# Nanobody mutants against a cyanobacterial DUF1330 domain-containing protein

Target, a DUF1330 domain-containing protein from Cyanobacteriota: MTQPAFLFVRARVLDPKQFALYVRGVGPLTAKYGGHYRVLGGTQTVLEGDWTEDWRIVISEWPSREAALTFWNSSEYVELKKLREGAAEATVLLLDGQASIELDRA

Starting nanobody, numbered sequentially along the chain: QVQLVESGGGLVQAGGSLRLSCVVSGSNYYILNGGWYRQAPGKQRELVAAITSEGRTNYVDSVKGRFTISKDNAKKTVYLQMNSLKPEDTADYFCNLELLNFSLLDVWGQGTQVTVSS

Predicted structure:
Amino acid sequence: MTQPAFLFVRARVLDPKQFALYVRGVGPLTAKYGGHYRVLGGTQTVLEGDWTEDWRIVISEWPSREAALTFWNSSEYVELKKLREGAAEATVLLLDGQASIELDRA
Amino acid sequence: QVQLVESGGGLVQAGGSLRLSCVVSGSNYYILNGGWYRQAPGKQRELVAAITSEGRTNYVDSVKGRFTISKDNAKKTVYLQMNSLKPEDTADYFCNLELLNFSLLDVWGQGTQVTVSS
């Protein structure tokens, strides 16, 4: 039984004109490989802790871990990723998801 | 939510000047392309001036030499300097911007009225 997975991105833009070249391609490519954006650099409210306004969060949902990795390792994405080199700082995590989580008492 | 707020319109006598501003509300948006359009009563909306991400400008013939479009990403603003205004410039003026964050957005303002009296 496959569980959904997520690509979690923390990023900030250094060169907007160059980054736009990446952005024009990454949306359609994400959709082609079955990804769906859930958070796309939108409004952030800090409820606790330190967080600078320069950083933005992008989260995409994928039908499986394998689907996300197929996208990530595709020749199409590898080429597209070059367009954001030097244009943005990014940390990307692949996270496993579940339909529900029930926490046991310790 | 991103919004565009136009200002600087109003009533002016022929030969006068106005400066329209279009300000992006919302953090982290970079202005790539911008344009000003106008619509007079009973007429279709027409492009007046455009500016690209590289700063190249284009104007409709009727305003060339009189109007100047510019942008300032630090202030999140696109401007239209309107000089030597004529009664035929009377219209609602709308800005349209292509904005970048982690997606591309095409957004319209609500409009600002310019009335040029004889």
């Amino acid at each position: 039984m496959t569980q959904p997975a997520f690509l979690f991105v923390r990023a900030r833009v250094l060169d907007p004109k160059q980054f736009a070249l990446y952005v024009r391609g990454v949306g359609p490519l994400t959709a082609k490989y079955g990804g769906h954006y859930r958070v796309l650099g939108g409004t952030q409210t800090v409820l606790e802790g330190d967080w600078t306004e320069d950083w933005r969060i992008v989260i995409s949902e994928w039908p499986s871990r394998e689907a996300a990795l197929t996208f990530w390792n595709s020749s199409e994405y590898v080429e597209l990723k070059k367009l954001r080199e030097g244009a943005a700082e990014a940390t990307v995590l692949l996270l496993d998801g579940q339909a529900s989580i029930e926490l046991d008492r310790a | 939510q991103v919004q565009l707020v136009e200002s600087g319109g109003g009533l002016v006598q022929a030969g006068g000047s106005l400066r329209l501003s279009c300000v992006v509300s919302g953090s982290n948006y970079y202005i790539l392309n911008g344009g000003w359009y106008r619509q007079a009563p009973g007429k279709q909306r027409e492009l007046v001036a455009a500016i690209t991400s590289e700063g190249r400008t284009n104007y409709v013939d009727s305003v060339k030499g009189r109007f100047t479009i510019s942008k300032d990403n630090a202030k999140k603003t696109v401007y239209l300097q309107m000089n030597s205004l004529k009664p035929e410039d009377t219209a609602d003026y709308f800005c349209n911007l292509e904005l970048l964050n982690f997606s591309l957005l095409d957004v319209w303002g609500q409009g600002t009225q310019v009335t040029v009296s004889s």

All structures and effects reported here were predicted by computer, not measured.

## Glu98Tyr/Asn101Asp/Phe102Tyr/Leu104Glu

These CDR3 changes made the modelled interaction much weaker than the starting baseline, with no reliable pose. Tyr98 could not replace the salt bridge from Glu98 to target Arg24. Binder Phe102, which had packed against target Ala11, Val13, Phe19, Leu40, Gly41, Arg56 and Val58, gained a hydroxyl that may suit this largely nonpolar pocket poorly.

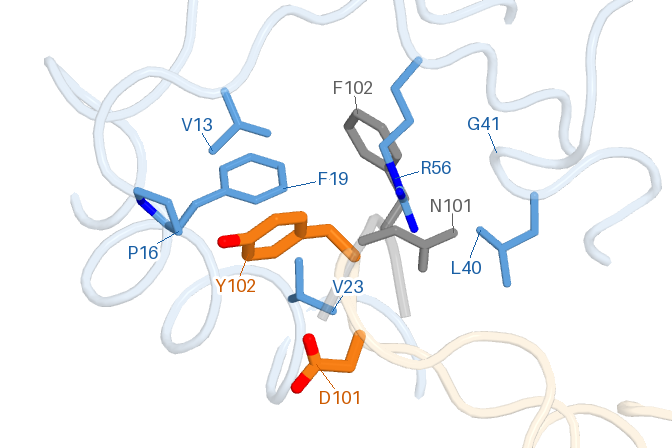
Phe102Tyr and Asn101Asp near target Phe19, Leu40 and Arg56, with old side chains gray, new ones orange and target residues blue. Only one of the repeated predictions is pictured each time, with dashes for its possible hydrogen bonds; the text counts only contacts that most of the models share.

## Leu100Val/Leu104Val

The modelled interaction strengthened, and this mutant became the baseline. Binder Leu100 had covered target Pro16, Phe19, Ala20 and Val23, whereas Val100 kept Ala20, and Val104 only grazed Val23 and Arg24. In CDR1, Tyr30 gained target Lys17 while Asn28 loosened from Arg56. Smaller side chains may have let the nanobody settle differently.

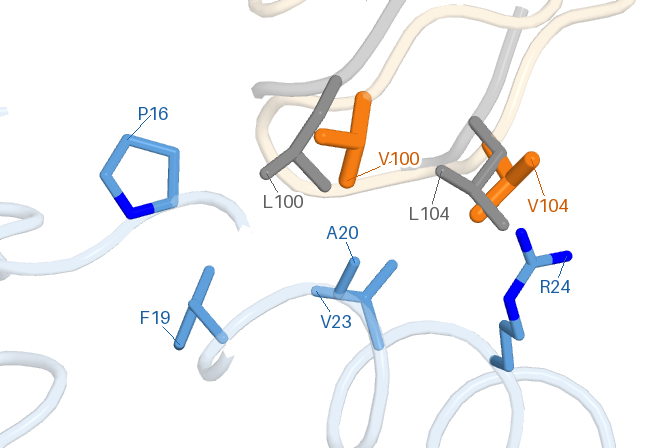
Leu100Val and Leu104Val beside target Ala20, Val23 and Arg24.

## Ser53Thr/Asn101Glu/Ser103Leu

This mutant gave a stronger modelled interaction and replaced the baseline. Three marginal contacts became firm: Thr53 in CDR2 packed against target Lys17, Glu101 formed a salt bridge with target Arg56, and Leu103 met target Leu40. Any of them could have contributed.

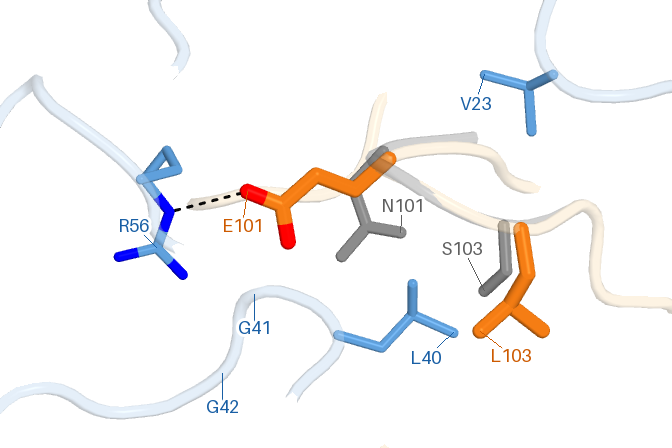
Asn101Glu and Ser103Leu near target Leu40 and Arg56.

## Glu101Asn/Phe102Leu

The modelled interaction weakened sharply. Asn101 traded the salt bridge for a hydrogen bond to the backbone of target Gly41. Leu102 lost target Val13, Leu40 and Gly41, suggesting that it filled the pocket less completely than the aromatic ring.

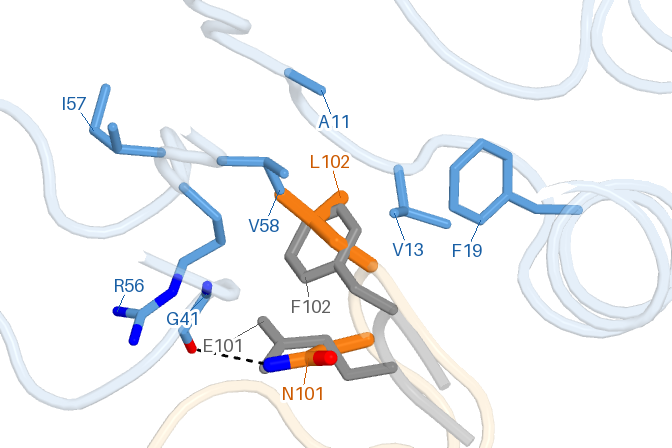
Phe102Leu and Glu101Asn near target Val13, Phe19, Gly41 and Arg56.

## Tyr30Phe/Glu101Asn/Leu103Asn/Val104Ile

The modelled interaction was essentially unchanged, and the baseline was retained. Phe30 kept target Pro16 and Lys17, Asn103 kept Leu40, and Ile104 added Val23 to its Arg24 contact. The salt bridge from binder position 101 was therefore either dispensable or compensated for.

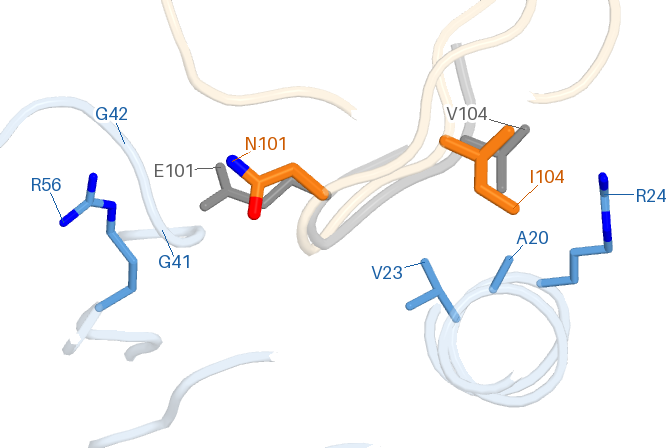
Glu101Asn and Val104Ile near target Val23, Arg24 and Arg56.

## Asn28Thr/Val100Ala/Glu101Asp/Val104Pro

A much weaker modelled interaction resulted, with an uncertain pose. Binder Val100 had lain against target Ala20 and Val23, and Val104 against Arg24. Alanine may have offered too little surface to this helix, and proline may have distorted CDR3.

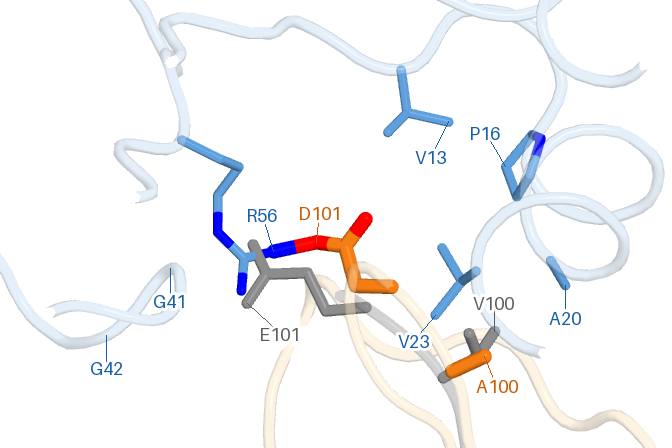
Glu101Asp and Val100Ala near target Ala20, Val23 and Arg56.

## Asn28Ser/Tyr30Asn/Leu103Pro/Val104Ile

These changes greatly weakened the modelled interaction and left the binder's position unresolved. Asn30 removed the ring that had rested on target Pro16 and Lys17, while Pro103 constrained the backbone next to binder Phe102. Either was a plausible cause.

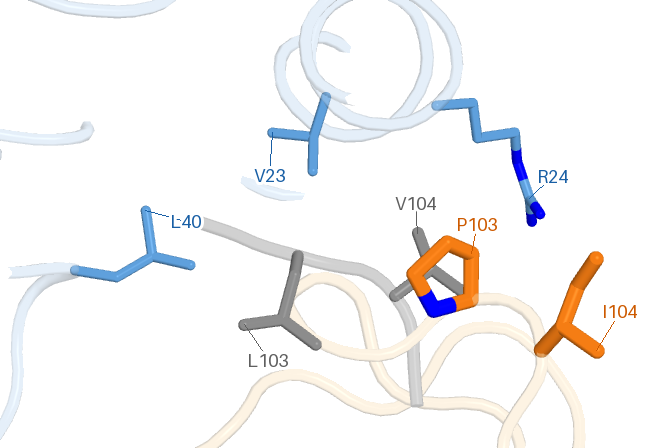
Val104Ile and Leu103Pro, overlaid on the baseline pose, near target Val23, Arg24 and Leu40.

## Asn58Lys/Leu103Arg

The modelled interaction became far weaker, without a dependable pose. Binder Asn58 had made no consistent contact, and Leu103 had touched target Leu40. Both changes added positive charge, possibly unwelcome at a site containing target Lys17, Arg24 and Arg56.

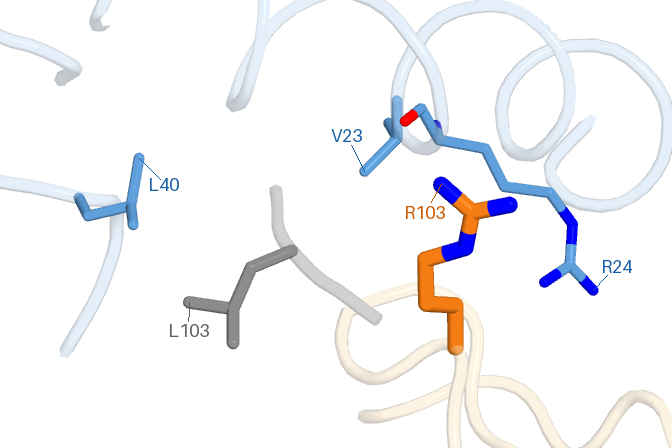
Leu103Arg, overlaid on the baseline pose, near target Val23 and Leu40.

## Asn28Glu/Phe102Ile/Leu103Met

This combination weakened the modelled interaction. Met103 preserved the contact with target Leu40, but Glu28 lost a marginal one with Arg56, and binder Val100 exchanged Val23 for Pro16. Ile102 no longer reached target Ala11, Val13 or Gly41, again suggesting an underfilled pocket.

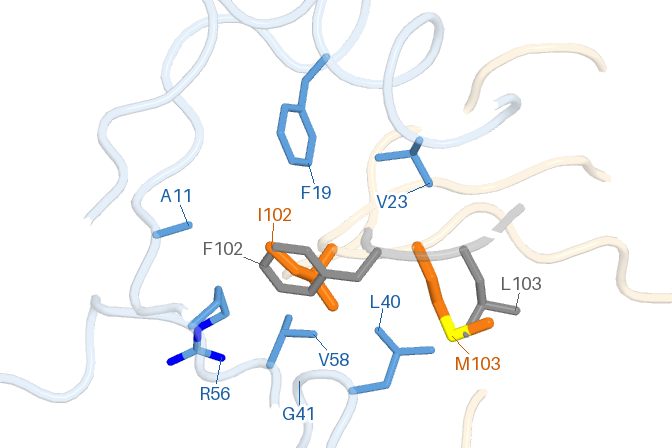
Phe102Ile and Leu103Met near target Ala11, Phe19, Leu40 and Val58.

## Asn28Gln/Tyr30Val/Phe102Ile

The modelled interaction was much weaker, and no credible pose emerged. The binder lost two rings at once, one from target Pro16 and Lys17 and the other from the pocket, which probably compounded the loss of packing.

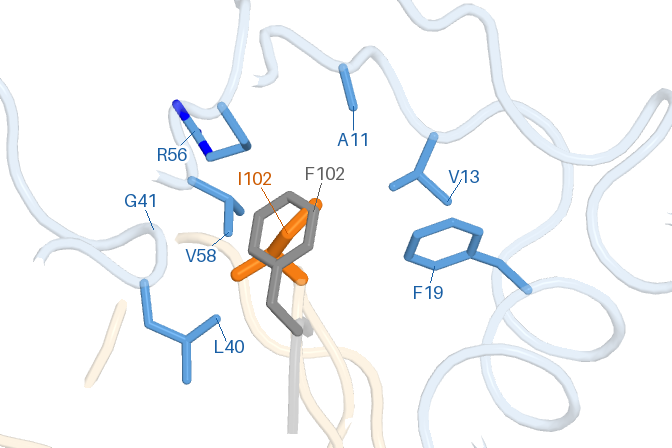
Phe102Ile among target Ala11, Val13, Phe19 and Val58.

## Glu98Val/Val100Ile/Val104Gln

Here the modelled interaction weakened markedly, leaving the pose in doubt. Val98 removed the charge paired with target Arg24, and Gln104 put a polar group where valine had packed against that residue. Their effects could not be separated from that of the larger Ile100.

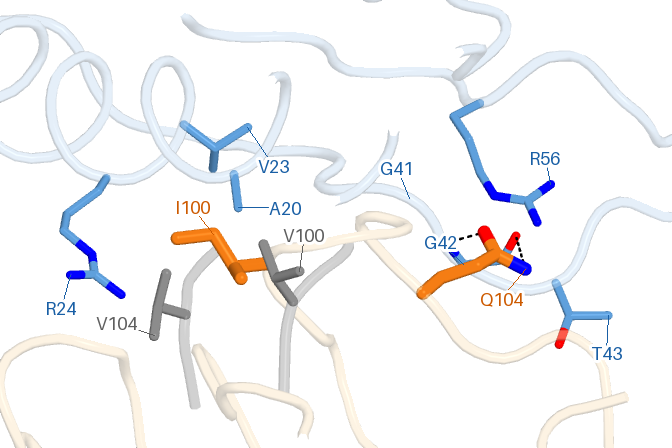
Val100Ile and Val104Gln beside target Ala20, Val23 and Arg24.

## Asn58Lys/Glu101Gly/Leu103Ser

This mutant had a far weaker modelled interaction. Lys58 made no consistent contact, Ser103 still touched target Leu40, and Gly101 lost the salt bridge to target Arg56. Because Asn101 had lost that bridge without a net penalty, glycine's flexibility or the added lysine may have mattered more.

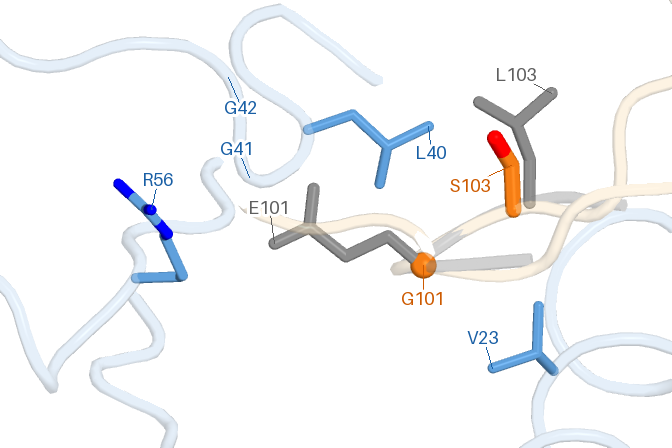
Glu101Gly and Leu103Ser near target Leu40 and Arg56.

## Asn28Trp/Tyr30Leu/Glu98Asn

A large weakening of the modelled interaction followed, with no trustworthy pose. Neutral Asn98 could not form a salt bridge with target Arg24, Leu30 lacked the ring that had met target Pro16 and Lys17, and Trp28 added bulk near target Arg56.

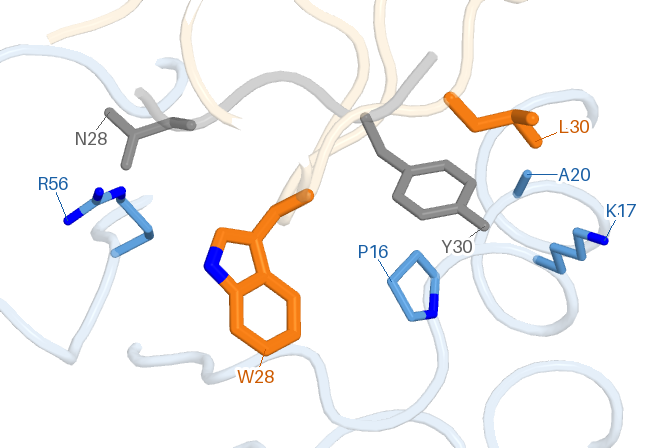
Tyr30Leu and Asn28Trp near target Pro16, Lys17 and Arg56.

## Glu54Asp/Phe102Leu

The modelled interaction got weaker. In CDR2, Asp54 formed a salt bridge with target Lys17 where glutamate had made no lasting contact. Leu102, however, lost target Ala11, Val13 and Gly41, and the new charge pair apparently did not make up for that packing.

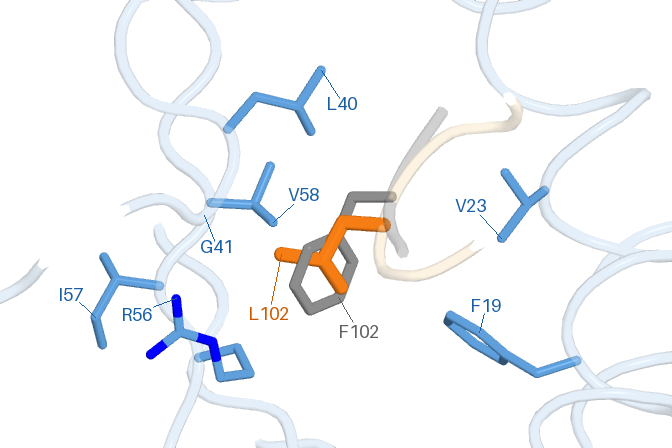
Phe102Leu near target Phe19, Leu40, Arg56 and Val58.

## Phe102Leu/Leu103Arg

Together these changes made the modelled interaction much weaker and the pose unreliable. The smaller Leu102 probably loosened the hold on the pocket, while Arg103 replaced a nonpolar neighbor of target Leu40 with a charged one.

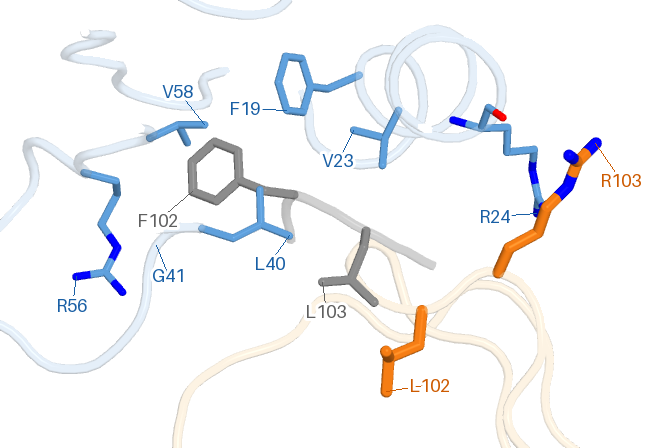
Phe102Leu and Leu103Arg, overlaid on the baseline pose, near target Phe19, Leu40 and Val58.

## Asn28Asp/Glu101Asn/Leu103Arg/Val104Ile

The modelled interaction grew stronger, making this the new baseline. Ile104 packed against target Val23 as well as Arg24, and Arg103 kept Leu40, showing that arginine could be accommodated there. Asn101 gave up the salt bridge, and Asp28 only brushed target Arg56. Asn101 and Ile104 had appeared together earlier without a net gain, so the contacts did not fully explain the improvement.

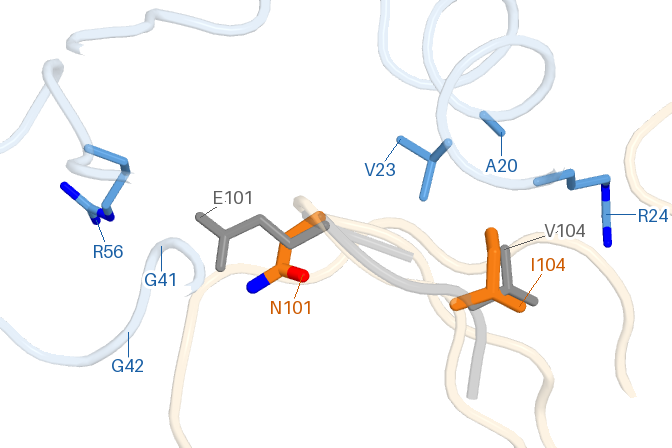
Glu101Asn and Val104Ile near target Val23, Arg24 and Arg56.

## Glu98Asp/Arg103Val/Ile104Val

Against the new baseline, the modelled interaction was far weaker. Val103 kept target Leu40, and Val104 kept Val23 and Arg24. Asp98 retained the negative charge but lost the salt bridge to target Arg24, suggesting that glutamate's extra length mattered.

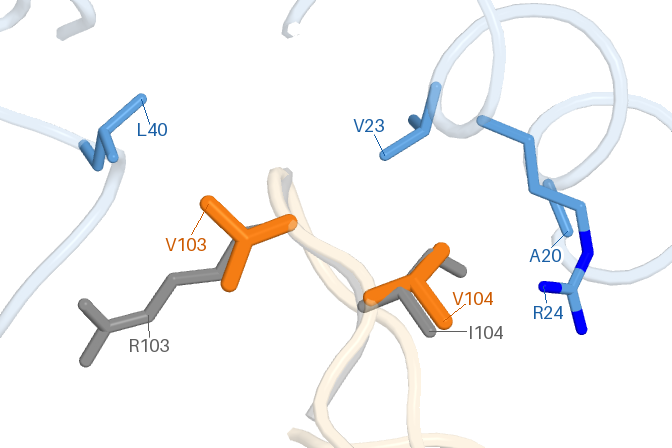
Ile104Val and Arg103Val near target Val23, Arg24 and Leu40.

## Glu98Lys/Val100Ile/Ile104Val

These changes weakened the modelled interaction severely, and no clear pose remained. Lys98 reversed the charge facing target Arg24, probably turning attraction into repulsion. The other two changes were conservative ones against the helix carrying target Ala20 and Val23.

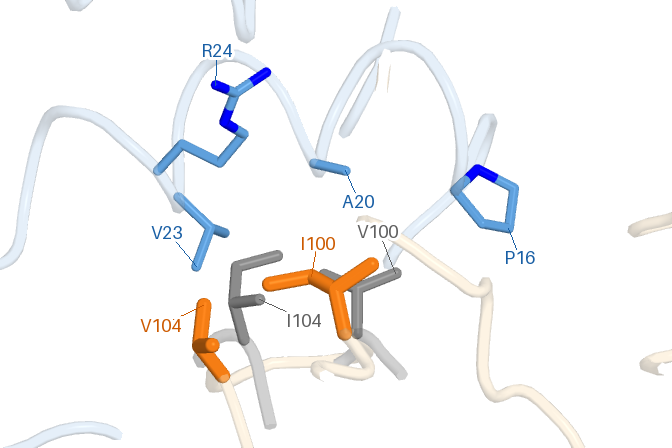
Val100Ile and Ile104Val beside target Ala20, Val23 and Arg24.

## Tyr30Phe/Glu54Tyr/Phe102Lys

The modelled interaction was much weaker, with the binder's placement uncertain. Phe30 had been tolerated earlier, and binder Glu54 had only grazed target Lys17. The likeliest cause was Lys102, which put a positive charge in place of the ring in the largely nonpolar pocket beside target Arg56.

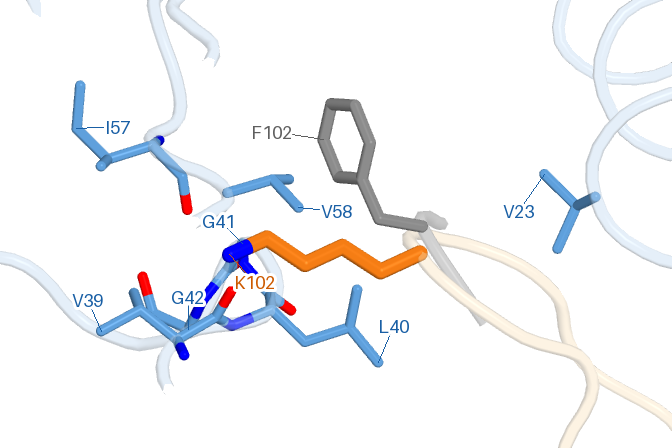
Phe102Lys, overlaid on the baseline pose, near target Leu40, Gly41 and Val58.

## The final design and what the predictions favored

The best design differed from the start by Asn28Asp/Ser53Thr/Leu100Val/Ser103Arg/Leu104Ile. Its modelled interaction was far stronger, and its interface was predicted with confidence.

Final nanobody: QVQLVESGGGLVQAGGSLRLSCVVSGSDYYILNGGWYRQAPGKQRELVAAITTEGRTNYVDSVKGRFTISKDNAKKTVYLQMNSLKPEDTADYFCNLELVNFRILDVWGQGTQVTVSS

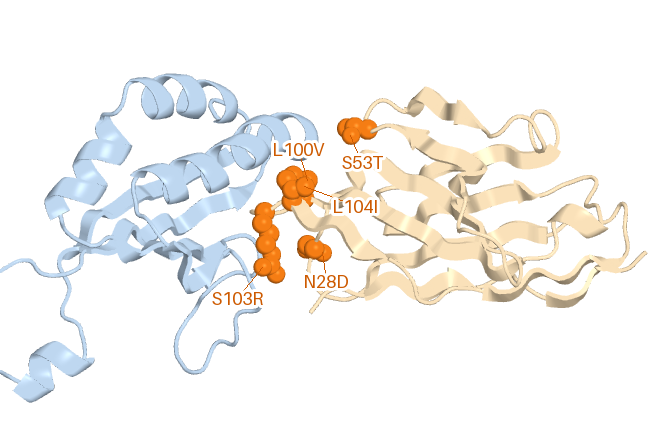
The final complex, with the target pale blue, the binder pale orange and side chains differing from the start as orange spheres.

The predictions favored two CDR3 anchors: Phe102 in the pocket lined by target Ala11, Val13, Phe19, Leu40, Gly41, Arg56 and Val58, and Glu98 paired with target Arg24. Every mutant altering either had a weaker modelled interaction, although each also carried other changes.

Along the target helix, the predictions favored a ring at binder position 30 against Pro16 and Lys17, and compact nonpolar side chains against Ala20, Val23 and Arg24, supplied by Val100 and Ile104. Binder Leu32 on target Ala20 and Thr53 on target Lys17 completed this face. Binder position 103 reached target Leu40 with varied side chains, and position 101 did not need a salt bridge.

The predictions argued against a smaller or more polar residue at binder position 102, a shorter, neutral or positive one at 98, and loss of the ring at 30. With less certainty, they also disfavored proline or glycine at the CDR3 positions tested and lysine at binder position 58.